Nanobody design against the phosphocarrier protein HPr

HPr is a small bacterial protein that relays a phosphoryl group during sugar uptake. The site here is a mostly helical surface mixing small polar, nonpolar and acidic side chains.

Target sequence: MSEATRTVTVASSSGLHARPASLFVQTVTASGHQVTIAKGDKSVNAASILGLLGLGVNTGDEVVLTVSGDDAETTADSLVEFLTTDHDVA

Starting nanobody: QVQLQESGGGLVQAGGSLRLSCAVSGSIFSTSTMGWYRQAPGKQREFVASIFRFGVAEYRDSVKGRFTISRDNAKNTVYLQMNSLKPEDTAVYYCNARVRDSSRPYAFEDYWGQGTQVTVSS

Residues are numbered sequentially along each chain, without an antibody numbering scheme. All structures and effects on binding come from computer prediction rather than laboratory tests.

The starting binder's CDR2 lies across two target helices, around T27 and S78. Its T33 in CDR1 hydrogen bonds to target E81, and CDR3 reaches target D77, V80 and E81. Each mutant is made from the running best and compared with it, beginning with this design.

With R98N in CDR3, the binder is predicted to grip the target far worse. R98 lies against target E81, whereas the mutant has no reliable modelled pose. Asparagine is shorter and neutral, so it probably lacks the reach and charge that suit this acidic spot. The starting design remains the running best.

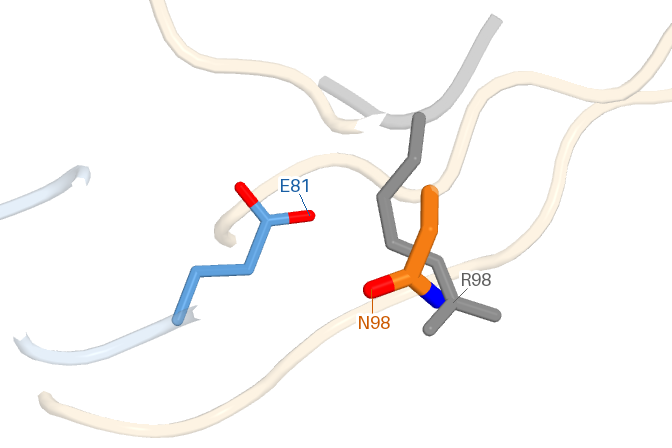
R98N beside target E81, with the old side chain gray, the new one orange and target residues blue. Only one of the repeated predictions is pictured each time, with dashes for its possible hydrogen bonds; the text goes by what most predictions agree on, which may be fewer bonds.

The short version for F52N and A57L in CDR2 with R100H in CDR3: better predicted binding. Binder F52 rests on target E81 and F82, while the smaller, polar N52 hydrogen bonds to target T27. L57 just grazes target L23, where alanine has no steady contact, and H100 packs against target D77 in place of arginine's salt bridge. Binder F54 also gains target T27 and S78, and R98 gains a hydrogen bond to target T85, though R53 loses one to target T74. CDR2 may be seating more snugly, but no single mutation can be credited. This mutant becomes the running best.

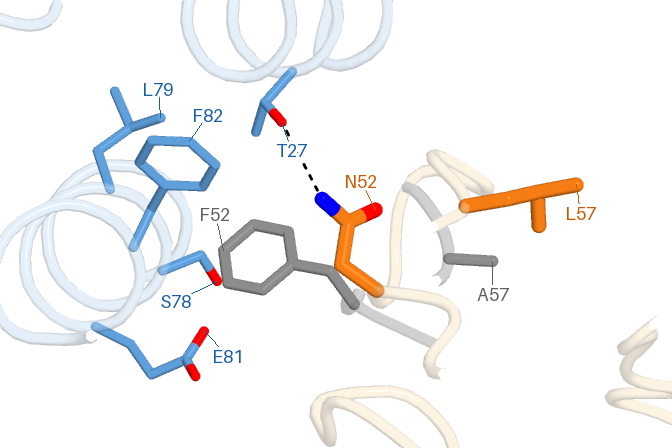
F52N and A57L with target T27, S78, L79, E81 and F82.

With T31I in CDR1 and F54Y in CDR2 in place, the binder is expected to bind worse. Residue 31 stays at the fringe, brushing target S78 instead of T74. Binder F54 nestles among target T27, A30, S31, T75 and S78. Tyrosine keeps the first three and hydrogen bonds to T75, but leaves S78. CDR3 contacts shift too, with Y106 losing target R6 and V80. Neither mutation is kept.

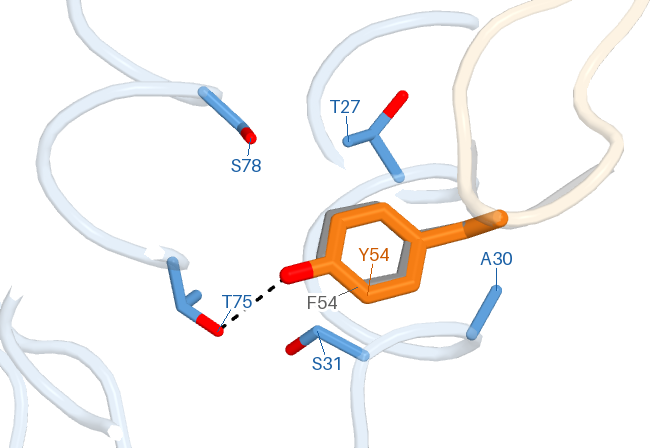
F54Y with target T27, A30, S31, T75 and S78.

With F54Y alone, the modelled grip is far worse. The tyrosine again hydrogen bonds to target T75 and leaves S78, while binder F108 comes off target V80 and E81. The hydroxyl probably fits poorly in a niche that suits a plain ring, despite finding a partner. The comparison also hints that T31I softens the loss in the previous mutant. F54 stays.

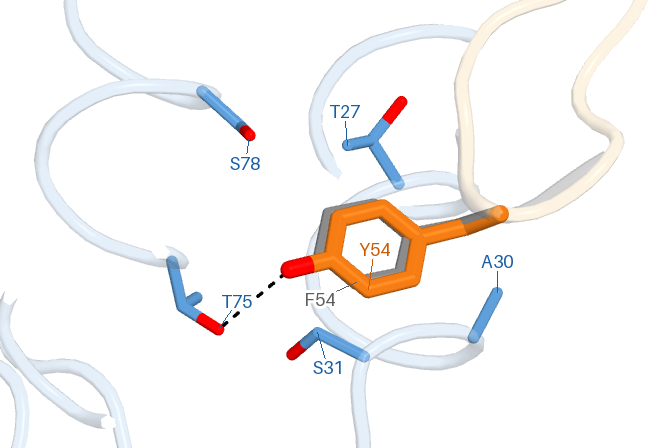
F54Y as a single mutation, with target T27, A30, S31, T75 and S78.

For F54L with Y106V in CDR3, the short version is far worse predicted binding. No dependable pose emerges. Leucine lacks the flat face that F54 lays between the helices, and valine lacks the reach of Y106, which packs on target R6 and V80 and hydrogen bonds to the backbone of target T7. Either loss could be responsible, and both mutations are dropped.

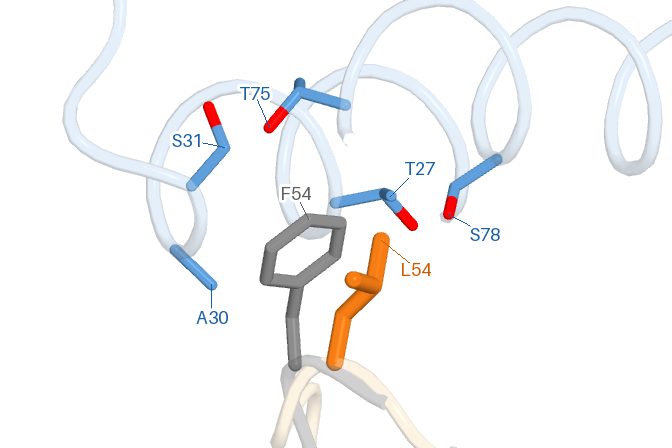
F54L with target T27, A30, S31, T75 and S78.

With T31R and Y106F in place, the binder is expected to bind better. R31 only skims target S78, much as threonine skims target T74. F106 gives up the tyrosine's contacts and merely brushes target T9. Meanwhile binder H100 spreads onto target V80 and E81, and F108 moves from those residues to target T84. Similar CDR3 shifts accompany the unfavorable T31I and F54Y pair, so the contacts do not readily explain the gain. Both mutations join the running best.

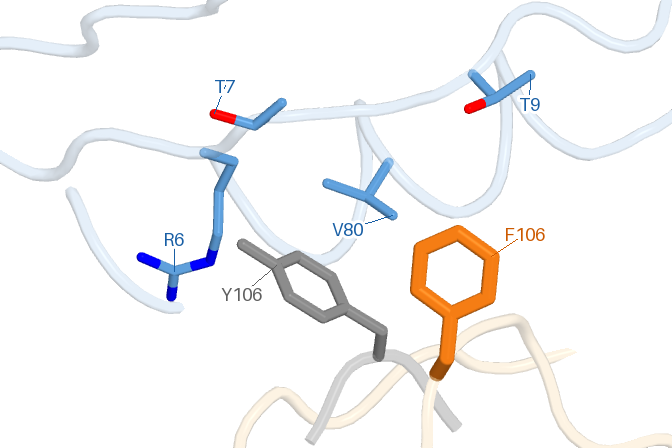
Y106F with target R6, T7, T9 and V80.

With R31G, the binder is predicted to hold the target far less well. It loses only a glancing contact with target S78, too little to explain the drop. Glycine may loosen CDR1, or arginine's charge may help at a distance near this acidic surface. R31 is retained.

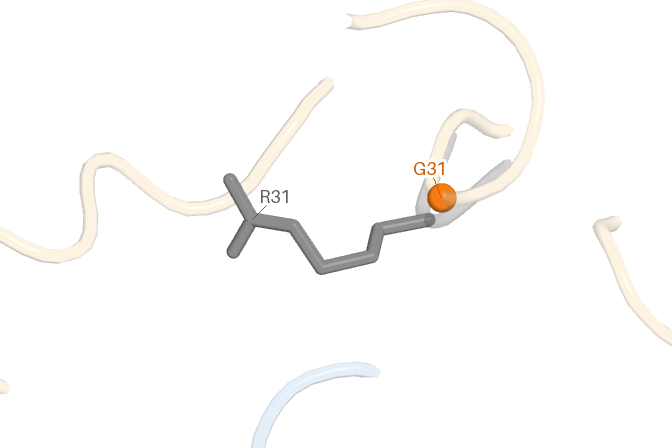
R31G, with no target residue close enough to be drawn.

The short version for H100F and S102K in CDR3: far worse computed binding. Binder H100 contacts target D77, V80 and E81, and phenylalanine loses E81. The backbone of binder S102 hydrogen bonds to target D77, which K102 scarcely reaches despite its opposite charge. Binder R53 also loses its bond to the target T74 backbone. Compact polar residues may fit this acidic patch better, though the two effects cannot be separated. Neither is carried forward.

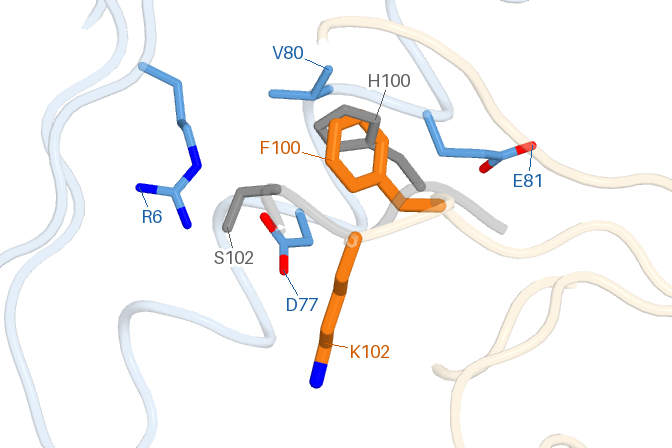
H100F and S102K with target R6, D77, V80 and E81.

With R53N and F54L together in CDR2, the binder is expected to bind far worse. The model cannot place it with confidence. In the running best, R53 forms a salt bridge with target D71 and hydrogen bonds to target T74 and S78, a span that asparagine probably cannot cover. F54L is common to this and an earlier poorly placed mutant, but is never tested alone. The running best is unchanged.

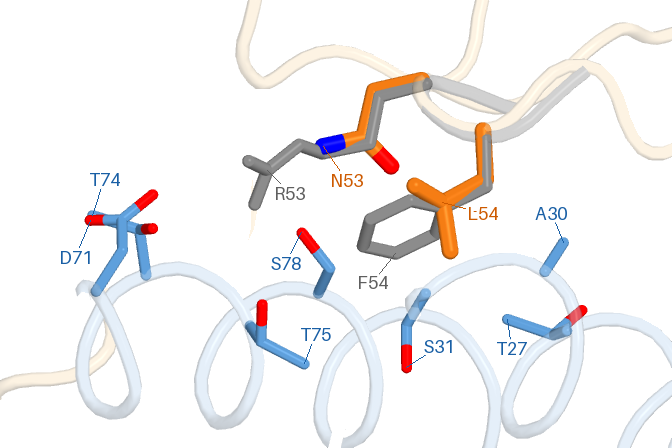
F54L and R53N laid onto the earlier design's pose, with target T27, A30, S31, D71, T74, T75 and S78.

With R53I, L57A and E58R, all in CDR2, the predicted grip is worse. I53 packs on target S78 but has none of arginine's polar contacts, and A57 grazes target L23 just as leucine does. R58 keeps the contacts with target L23 and H87 and adds a bond to the H87 backbone, but forfeits the salt bridge from binder E58 to target R19. The lost charge pairs are a plausible cause, although the blame cannot be divided. All three are discarded.

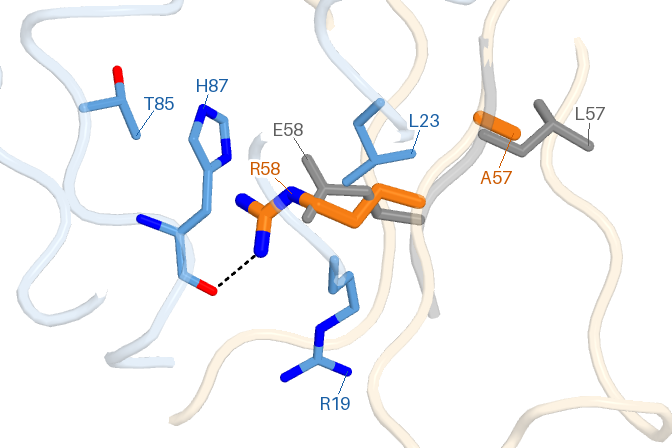
E58R and L57A with target R19, L23, T85 and H87.

For F108M in CDR3, the short version is better predicted binding. Phenylalanine leans on target T84, whereas methionine lies against target E81, and binder R98 gains a salt bridge with that same glutamate. The slimmer, flexible side chain may leave room for the charges to pair. This mutant is the new running best.

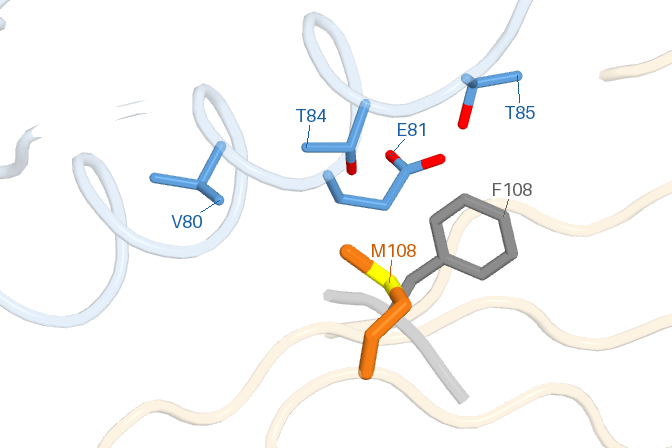
F108M with target V80, E81, T84 and T85.

With D101G in place in CDR3, the binder is expected to bind worse. Binder D101 sits near the like-charged target D77, so removing it might seem helpful. However, glycine makes no steady contact, and neighboring S102 loses its hydrogen bonds to target R6 and D77. The aspartate probably helps hold the loop in shape, outweighing any repulsion, and it stays.

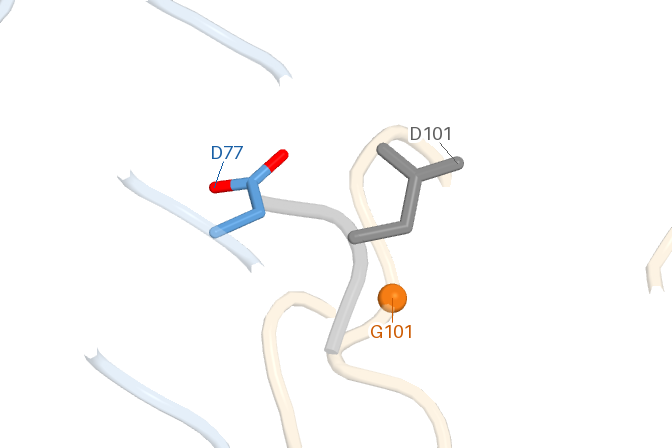
D101G with target D77.

With R53H, the modelled grip is far worse. Histidine only packs on target S78, without the salt bridge to target D71 or the hydrogen bonds to target T74 and S78. A short, mostly neutral ring seems unable to replace arginine's long, charged arm, so R53 remains.

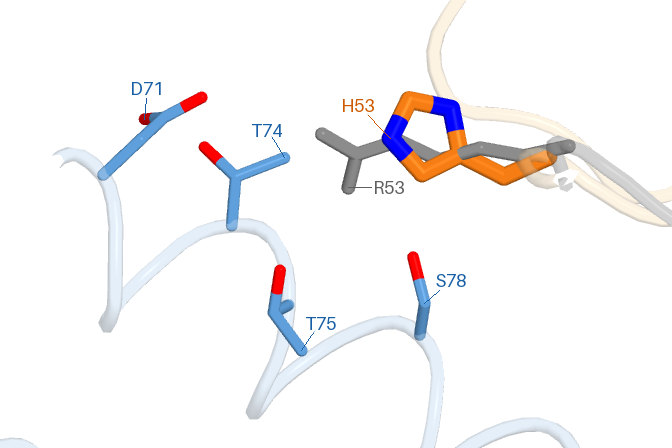
R53H with target D71, T74, T75 and S78.

The short version for H100R with M108F, both returns to starting residues: far worse predicted binding. R100 packs on target D77 without its original salt bridge and loses histidine's contacts with target V80 and E81. F108 covers those two, but binder R53 loosens its hold on target T74. Undoing F108M should account for some of the drop, and arginine may add to it. H100 and M108 are kept.

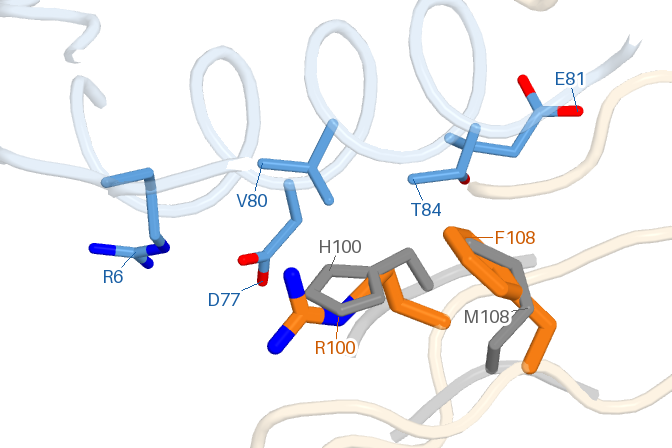
H100R and M108F with target R6, D77, V80, E81 and T84.

With T33I and D101N in place, the binder is expected to bind far worse. It has no trustworthy modelled pose. Isoleucine lacks the hydroxyl with which binder T33 hydrogen bonds to target E81, and would put a nonpolar group beside that charge. Asparagine removes the like charge near target D77 but might also disturb CDR3. The cause stays unresolved, and neither mutation is adopted.

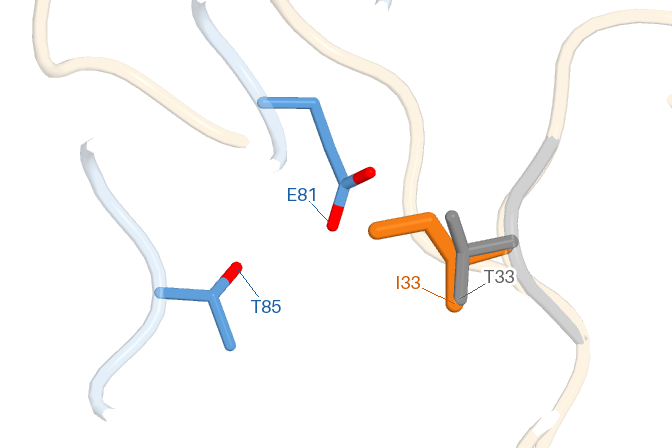
T33I laid onto the earlier design's pose, with target E81 and T85.

With R53K, the binder is predicted to grip far worse. Lysine keeps the positive charge yet only packs on target S78, losing the contacts with target D71 and T74. Binder R98 also loses its salt bridge to target E81. Charge alone appears insufficient, probably because arginine's broad guanidinium group can bond to several partners at once. R53 stays.

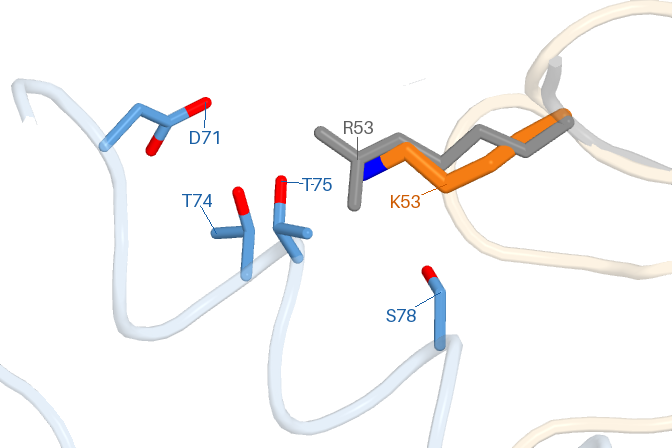
R53K with target D71, T74, T75 and S78.

The best design overall carries T31R, F52N, A57L, R100H, Y106F and F108M. Its predicted binding is far better than that of the starting nanobody, and its interface is modelled with confidence.

Final nanobody: QVQLQESGGGLVQAGGSLRLSCAVSGSIFSRSTMGWYRQAPGKQREFVASINRFGVLEYRDSVKGRFTISRDNAKNTVYLQMNSLKPEDTAVYYCNARVHDSSRPFAMEDYWGQGTQVTVSS

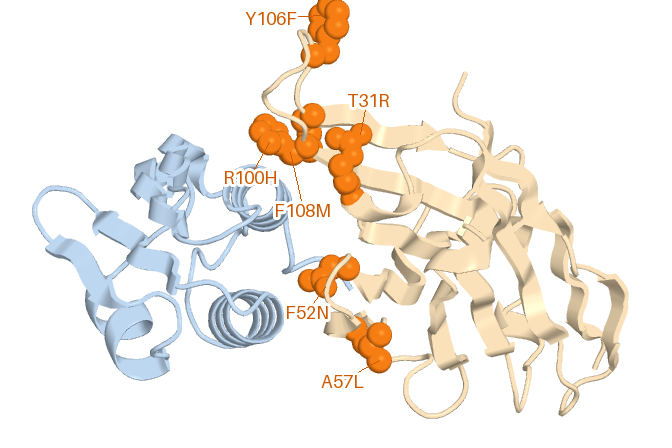
The final complex, with the target pale blue, the binder pale orange and side chains that differ from the start as orange spheres.

Against HPr, the predictions favor arginine at binder position 53, reaching target D71, T74 and S78, and phenylalanine at 54, between the helices. Around target E81 they favor arginine at 98 and flexible methionine at 108. Arginine at 31 and aspartate at 101 also beat glycine, perhaps by supporting their loops. Polar T33, N52, E58, H100 and S102 complete the modelled interface, and L57 and F106 sit at its edge, though none of these is tested alone.

The predictions argue against replacing R53, even with lysine, shortening R98, adding a hydroxyl to F54, or putting glycine at 31 or 101. They also advise caution with leucine at 54, isoleucine at 33 and bulky replacements at 100 and 102, which appear only in unfavorable combinations.